User: The target is the bacterial transcriptional regulator MraZ: MGNIRFRGFFKHVLDERKRLAIPSQFRSVLKHESEGKVILTPGYDREISVYALRTWEKIEETELLTLSMDRLQSRRYRRHFSFGIKEDHLDAQGRILIPNFLLEHSGIQKDVVIVGEIDYFTLWSPENYEKFSKEIEKFYLEDAESIENLRRRIDEGTGH

The starting design is an 81-residue minibinder: QYLSELDSLFIQVLLLRYGPKMGISPEDQKKIVEPPGDIPKEDLKELFKKYPRFRDFAKYQMELAKKYHESDFSIDFDALS

Backbone model:
């Protein structure tokens, strides 16, 4: 029996009402984990992160425990910290609605790259996904140079 | 001196959600997240100097909150940079 997680790479299209059909494998996970309920939030590389509601609730529980929030702070949290978070659900056709503030954040107009991240999945404009992919390649090249420089110093007896 | 309670929670929540993904060390996380009370502005200034990508993201997130929600967030990012 396989692990039901978000795996894969897909290219889909927003409809005219800004709805996105979710890949069938991802719909199955969402239905199993949270009855099709999701949380959409901005990612730091301009992507949209999509979580099953139950997964997001665990993140929130960790935040509340770590910050030792009392009941009053928890009410202020809910009132003021809905920023960047949109609760939604799969419709009868297996689609979610992308709110305008996330379209603006992501630059998504029509074409959407959908990427599984195991515990959640991400939505990208094709342009931003390409930019992210190039930054990942650059990061690996810089790490290789850093490792080589450290190896050179050790070989020369520097000891750091 | 200190951020407001609301601004402190804003920063602390962003650190918990995004800090590790943005390369913020556990030590720097704990300094801001674990002490009770409001964040000293000097501590936030030091954090933003060390992690400018996080500063820029936090500024963007506050702008997003103000644009699409009623919010009382008031952090002056220019004064803290």
């Amino acid at each position: 029996m396989g692990n039901i997680r978000f795996r894969g790479f897909f290219k889909h299209v927003l409809d005219e009402r800004k709805r996105l059909a979710i890949p069938s494998q991802f719909r199955s996970v969402l239905k199993h984990e949270s009855e099709g309920k999701v949380i959409l939030t901005p990612g730091y590389d301009r992507e949209i992160s999509v979580y099953a509601l139950r997964t997001w609730e665990k993140i929130e529980e960790t935040e509340l425990l770590t910050l030792s929030m009392d009941r009053l702070q928890s009410r202020r949290y809910r009132r003021h910290f809905s920023f960047g978070i949109k609760e939604d659900h799969l419709d009868a056709q297996g689609r979610i609605l992308i709110p305008n503030f996330l379209l603006e954040h992501s630059g998504i107009q029509k074409d959407v790259v959908i990427v599984g991240e195991i515990d959640y999945f991400t939505l990208w404009s094709p342009e931003n996904y390409e930019k992210f992919s190039k930054e990942i390649e650059k990061f690996y090249l810089e790490d290789a140079e850093s490792i080589e420089n450290l190896r050179r110093r050790i070989d020369e007896g520097t000891g750091h | 001196q200190y951020l407001s309670e609301l601004d402190s929670l804003f920063i602390q929540v962003l650190l918990l959600r995004y800090g590790p993904k943005m390369g913020i060390s556990p030590e720097d996380q704990k300094k801001i997240v674990e002490p009770p009370g409001d964040i000293p502005k000097e501590d936030l200034k030091e954090l933003f100097k060390k992690y400018p990508r996080f500063r820029d993201f936090a500024k963007y997130q506050m702008e997003l909150a103000k644009k699409y929600h009623e919010s009382d967030f008031s952090i002056d990012f220019d004064a803290l940079s």

Where does it sit?

Advisor: Every structure, gain, loss and tie described here is a computational estimate, not a measurement. The binder's first and fourth helices cover an aromatic surface of the target that includes Y44, Y77, H80, F81, F83 and F101. Around it lie the target's charged D45, R46, E63 and E104.

User: Round 1 makes two binder substitutions, L64->F and H69->F. In helix 4, L64 only grazes target P42 and F101, while H69 rests on target F83. Does the pair improve recognition?

Advisor: Yes, predicted recognition improves, and this becomes the incumbent, the design that further substitutions build on. F64 meets target F101 and H105, and F69 spans target F83, G84 and F101. The phenyl rings probably cover this nonpolar patch more fully, though neither can take sole credit.

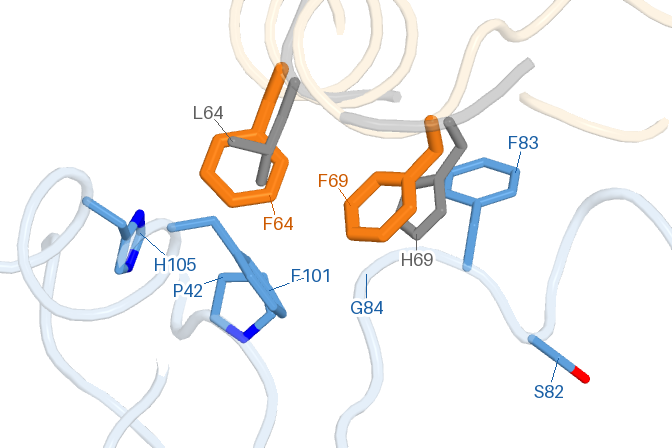
H69->F and L64->F near target P42, F83, F101 and H105, with old side chains gray, new ones orange and target residues blue. Dashes in these pictures mark polar contacts in a single prediction; only those that persist from model to model count as bonds in the text.

User: Round 2 tries V13->I and S81->N. Binder V13, in helix 1, touches target Y77 and F81; the terminal S81 has no lasting partner. Is binding tighter or looser?

Advisor: Neither; it is predicted to bind about as well, so the incumbent stays. I13 lies against target F81 and F83, and N81 remains free. The extra methyl group seems tolerated.

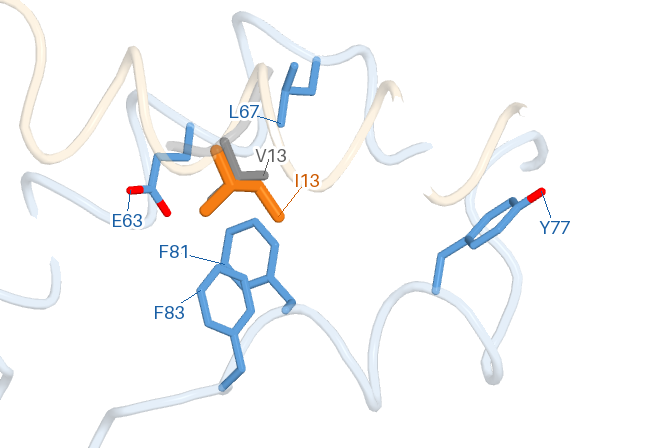
V13->I beside target Y77, F81 and F83.

User: Round 3 brings E5->W and F57->K. E5, in helix 1, hydrogen-bonds to target Q73 and pairs with target R76; F57, in helix 4, leans on target Y44. How does recognition change?

Advisor: Predicted recognition worsens, and both are dropped. W5 touches the same two partners without the polar bonds. K57 gains a salt bridge to target D45 and a hydrogen bond to the target's Y44 backbone, but binder R17 and Y18 lose their bonds to the target backbone. The gains apparently fail to cover the losses.

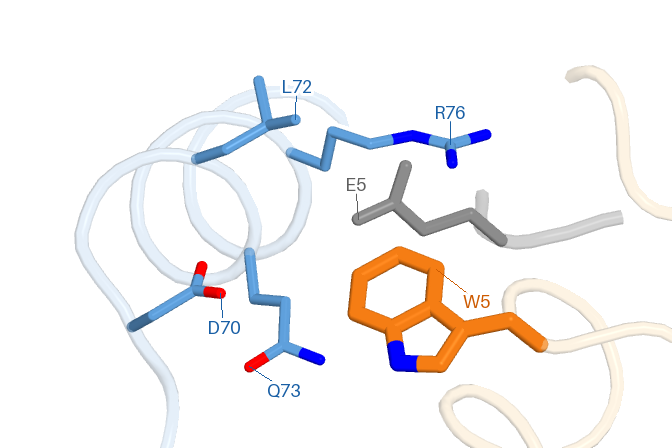
E5->W beside target D70, Q73 and R76.

User: Round 4 changes that same ring on target Y44 with F57->Y alone. Is it an upgrade?

Advisor: No, it is a predicted sideways move, so F57 stays. Y57 contacts target G43 and Y44 and hydrogen-bonds to the backbone of target P42. Binder Y18 loses its bond to that backbone, suggesting that one bond simply replaces another.

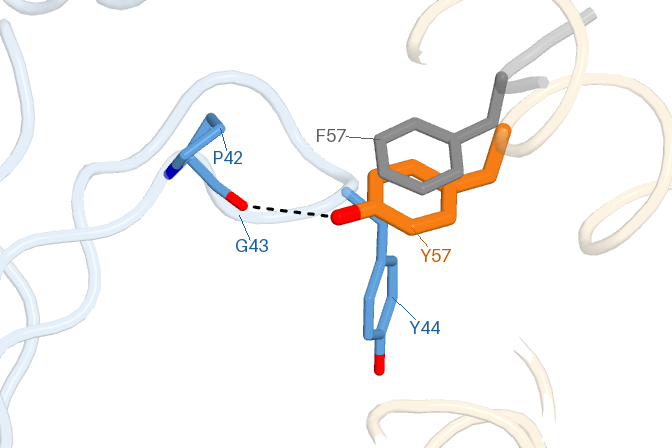
F57->Y beside target P42, G43 and Y44.

User: Round 5 pairs L6->H with M22->W in helix 1, where L6 touches target H80 and M22 touches target Y44. Harmful or helpful?

Advisor: Harmful, by the prediction, and neither is kept. Both new residues retain those partners, but binder L9 leaves target Y77, and binder R17 loses its bond to the backbone of target F81. The bulky tryptophan may disturb how the helix sits, although H6 could also contribute.

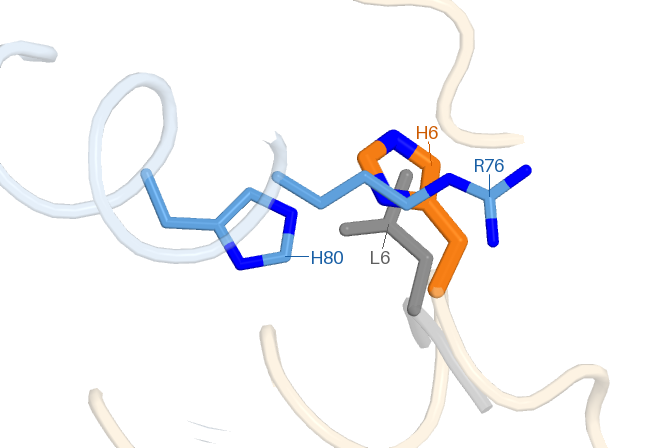
L6->H beside target R76 and H80.

User: Round 6 is Q61->F, in helix 4, where the glutamine only brushes target P42. State how the interaction changes.

Advisor: The modelled interaction is enhanced, and F61 joins the incumbent. Its ring settles against target P42, while binder Y68 gains contact with target E104. Proline offers a nonpolar face, which probably suits an aromatic ring better than a polar amide.

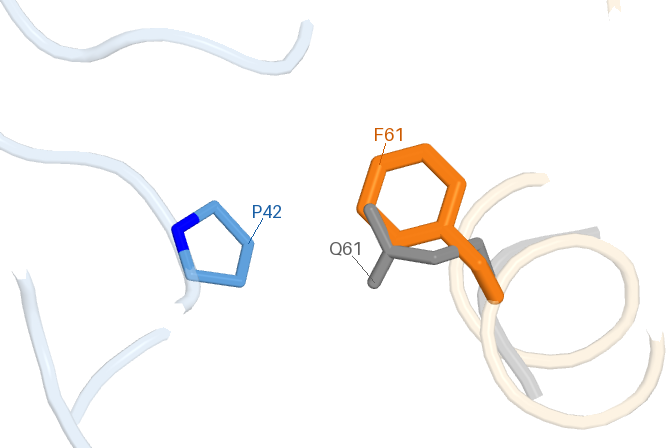
Q61->F beside target P42.

User: Round 7 combines V13->I and Y60->L. V13 touches target Y77 and F81; Y60, in helix 4, lies against target R46 and H105, hydrogen-bonding to the latter. Does recognition improve?

Advisor: No, predicted recognition worsens sharply, and the incumbent stands. I13 keeps both partners, but L60 hardly reaches R46 and loses H105. Since V13->I is tolerated in round 2, the missing tyrosine is the likelier cause.

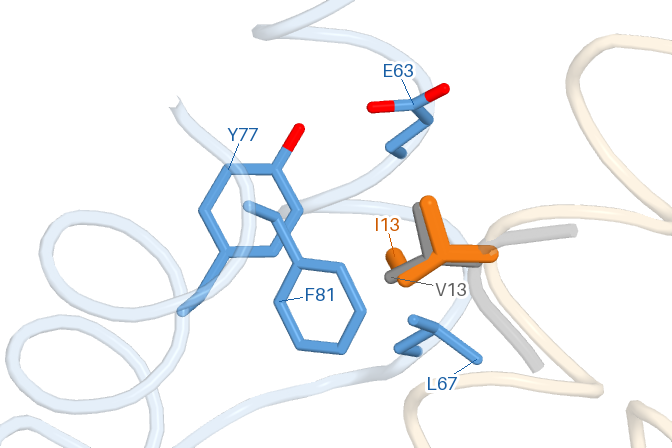
V13->I amid target E63, L67, Y77 and F81.

User: Round 8 tries L6->E and F57->Y, replacing the residues on target H80 and Y44 respectively. Tighter or looser?

Advisor: Looser in the prediction, so both are discarded. Yet E6 forms a salt bridge with target R76 and a hydrogen bond to H80, and Y57 adds target G43. These contacts do not explain the decline.

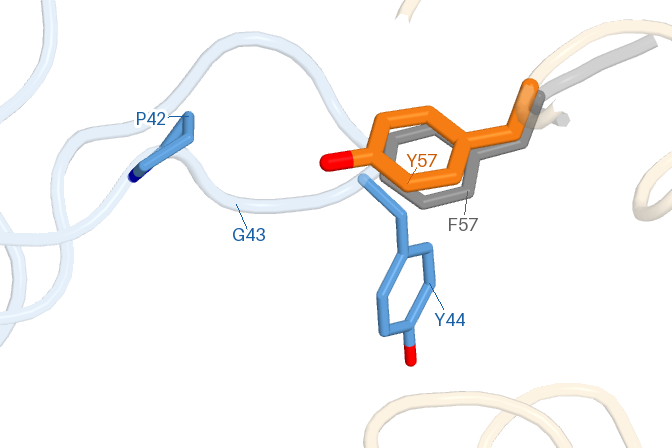
F57->Y near target P42, G43 and Y44.

User: Round 9 makes L6->F alone, again replacing the leucine on target H80. What happens to recognition?

Advisor: Predicted recognition is essentially unchanged, and L6 stays. F6 touches target R76 as well as H80, but binder E5 loses its salt bridge to R76 while binder D72 gains one. The rearrangements seem to cancel.

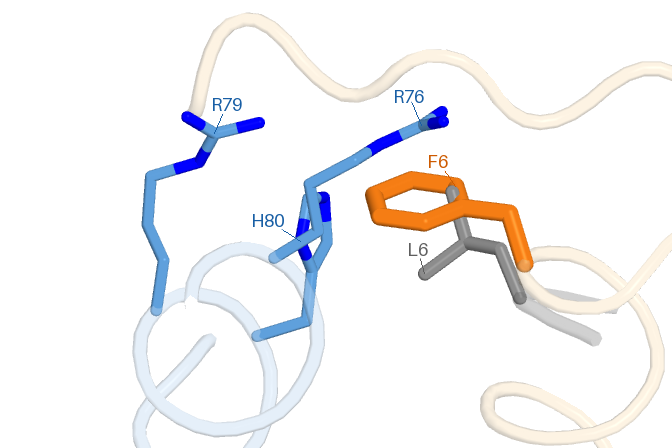
L6->F beside target R76, R79 and H80.

User: Round 10 joins V13->I to Y60->T. V13 sits on target Y77 and F81, and Y60 on target R46 and H105. Is this an upgrade?

Advisor: No, it is a large predicted downgrade and is set aside. I13 reaches target E63, L67, M69 and Y77, but T60 holds no stable contact. Threonine has a hydroxyl too, yet is probably too short to stand in for tyrosine.

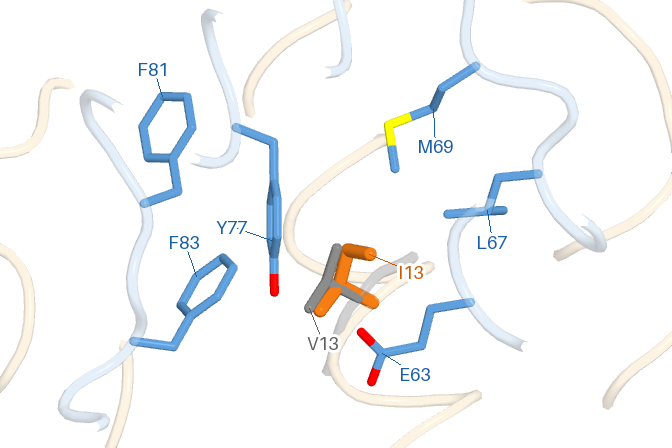
V13->I amid target E63, L67, M69 and Y77.

User: Round 11 tries L6->Y and M22->A, where the old residues touch target H80 and Y44 respectively. Does that help or harm the complex?

Advisor: It helps the modelled complex, and both enter the incumbent. Y6 only skims H80, A22 still touches Y44, and binder F73 loses H80, so the contacts offer no clear explanation. A small residue at 22 may let the helix sit more comfortably, which would fit round 5, but neither round isolates that position.

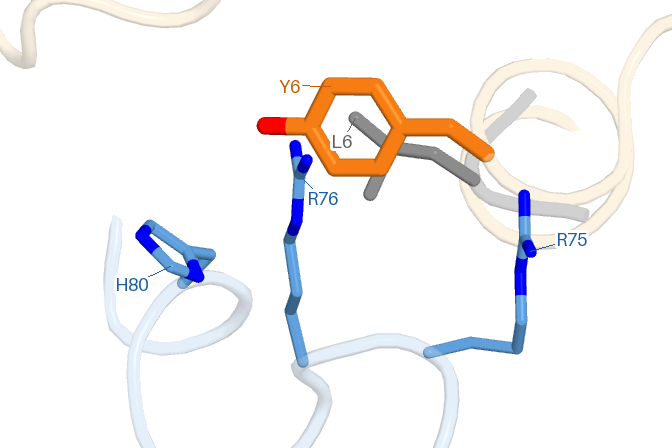
L6->Y beside target R75, R76 and H80.

User: Round 12 makes F57->R and Y60->F. F57 rests on target Y44, while Y60 touches target R46 and bonds to target H105. Describe the effect on the interaction.

Advisor: The computed interaction is diminished, so the incumbent remains. R57 hydrogen-bonds to the Y44 backbone but brings positive charge close to R46. F60 still touches H105, without the hydrogen bond or the R46 contact. Repulsion and the missing hydroxyl may both matter.

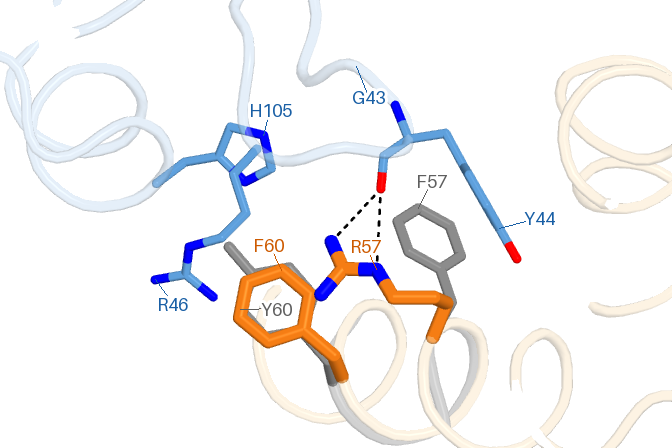
F57->R and Y60->F beside target Y44, R46 and H105.

User: Round 13 pairs R17->I with Y60->Q. R17, in helix 1, lies on target W56 and forms a salt bridge with target E63; Y60 engages target R46 and H105. Is recognition improved?

Advisor: No, predicted recognition is far worse, and neither is retained. I17 touches target W56 and F81 but cannot form the salt bridge, and Q60 scarcely meets R46. Every variant lacking a ring at 60 falls steeply, suggesting that the ring matters, though here the lost charge may add to the cost.

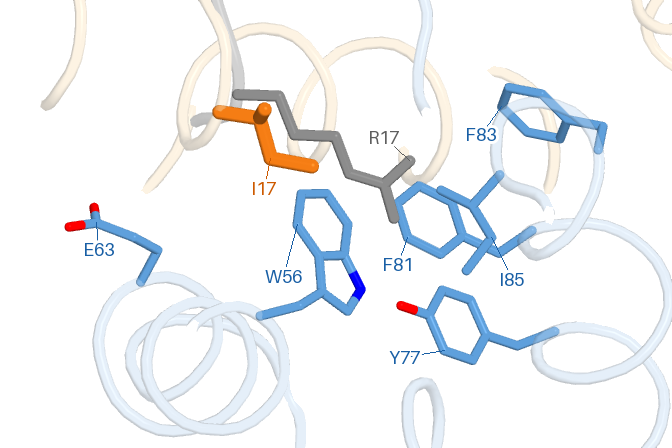
R17->I beside target W56, E63 and F81.

User: Round 14 tries S4->F and Y6->E. Binder S4, in a loop, has no regular partner, and Y6 just skims target H80. Does it bind more tightly or more loosely?

Advisor: Neither; expected binding is about equal, and the incumbent holds. F4 finds no steady partner, while E6 forms salt bridges with target R76 and R79 and hydrogen-bonds to H80. As in round 8, glutamate's new bonds come with no net gain, perhaps because they barely repay the loss of surrounding water.

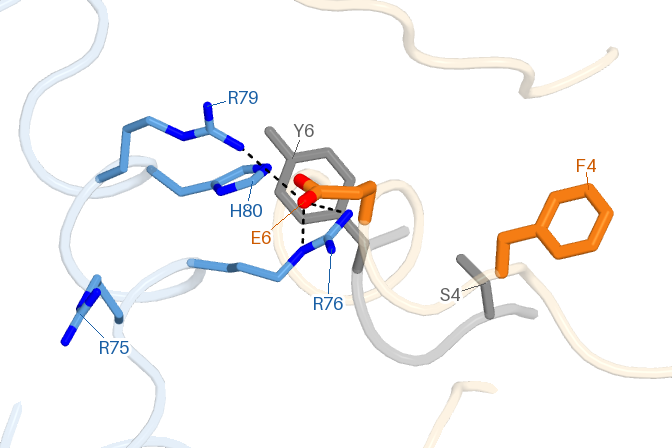
Y6->E and S4->F with target R76, R79 and H80.

User: Round 15 makes F10->L and F69->I. F10, in helix 1, touches target F81 and F83; F69 covers target F83, G84 and F101. An upgrade?

Advisor: No, a sideways move in the prediction, so both phenylalanines stay. L10 has no persistent contact, and I69 keeps only F83. New contacts elsewhere, including a salt bridge from binder D38 to target R71, may compensate.

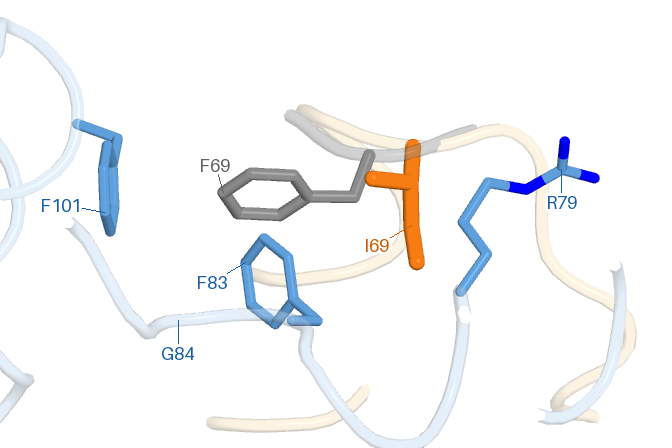
F69->I beside target F83, G84 and F101.

User: Round 16 combines Y18->V and F69->Y. Y18, in helix 1, bonds to the backbone of target P42 and lies along target G43 and Y44; F69 covers target F83, G84 and F101. Helpful or harmful?

Advisor: Harmful to the predicted complex, so both are dropped. V18 keeps only Y44. Y69 gains a hydrogen bond to the G84 backbone but loses F101. Since round 15 tolerates a change at 69, shortening residue 18 is the stronger suspect, though it is not tested alone.

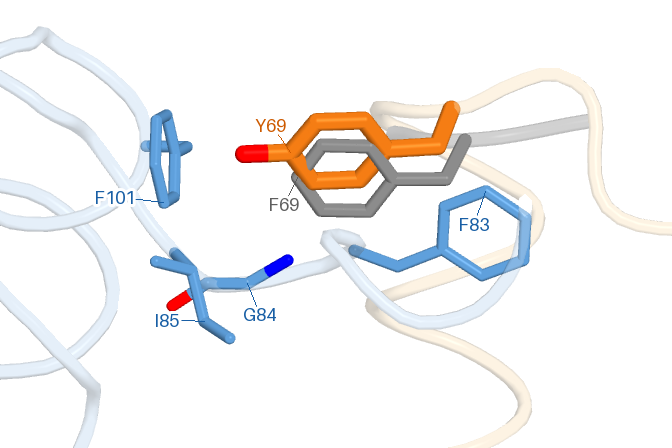
F69->Y beside target F83, G84, I85 and F101.

User: Round 17 tries L9->I and F64->M. L9, in helix 1, touches target L72 and F81; F64 touches target P42, F101 and H105. State the effect on the interaction.

Advisor: The computed interaction is about unaltered, and the incumbent stays. I9 touches target M69 and F81, while M64 keeps only P42. Both remain hydrophobic, which may be enough here.

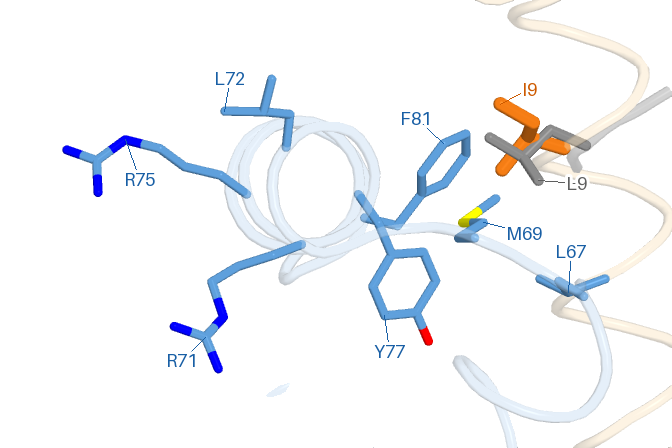
L9->I beside target M69, L72 and F81.

User: Round 18 makes Q12->W and R17->Y in helix 1. Q12 touches target L67 and hydrogen-bonds to target R71; R17 rests on target W56 and pairs with target E63. How is recognition altered?

Advisor: Predicted recognition worsens, and neither is adopted. W12 keeps L67, and Y17 touches target W56, E63 and F81, but the hydrogen bond and salt bridge vanish and the binder shifts on the target. Those polar links may help hold helix 1 in place.

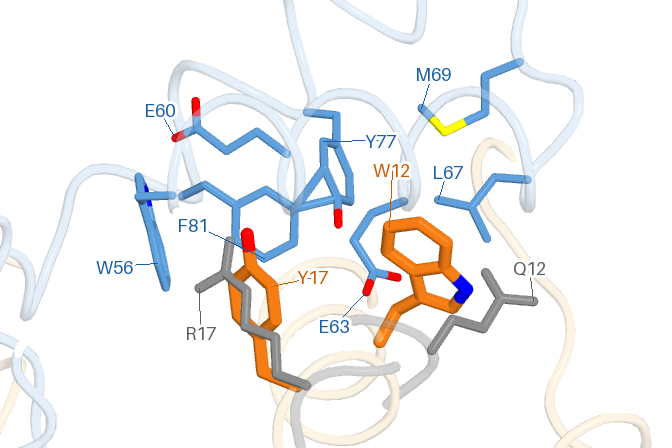
R17->Y and Q12->W beside target W56, E63, L67 and F81.

User: Which design comes out best, and what does this target want?

Advisor: The best carries L6->Y, M22->A, Q61->F, L64->F and H69->F. It is predicted to be far better than the start, with a confidently modelled interface: QYLSEYDSLFIQVLLLRYGPKAGISPEDQKKIVEPPGDIPKEDLKELFKKYPRFRDFAKYFMEFAKKYFESDFSIDFDALS

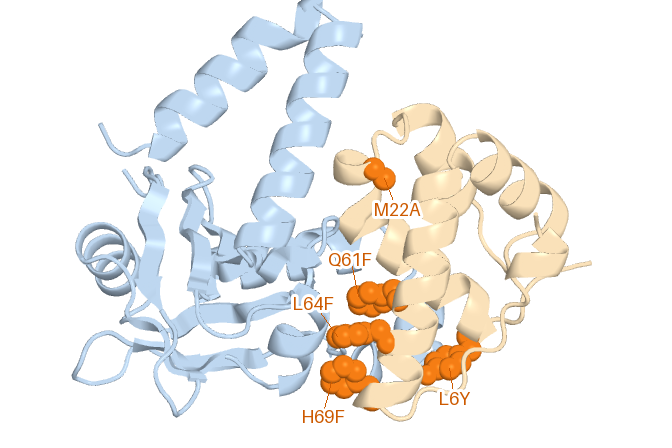
The whole final complex, with the target pale blue, the binder pale orange and side chains that differ from the start as orange spheres.

The predictions favor an aromatic face on binder helix 4, with F61, F64 and F69 covering target P42, F83 and F101. Only F61 shows its benefit in isolation, and positions 64 and 69 accept other hydrophobic residues in the pairs tried. Tyrosine is preferred at binder position 60, where it reaches target R46 and hydrogen-bonds to target H105.

On helix 1, they favor hydrophobic residues at 9 and 13 against target F81, alongside polar links from binder Q12 to target R71, binder R17 to target E63, and binder Y18 to the backbone of target P42. Binder Y6 and A22 are favored as a pair.

They argue most strongly against removing the ring at binder position 60. Positive charge at 57, tryptophan at 22 and replacement of R17 or Y18 also look best avoided, though all these warnings rest on paired substitutions. Extra hydrogen bonds or salt bridges from positions 6 and 57 bring no predicted gain in any variant tried.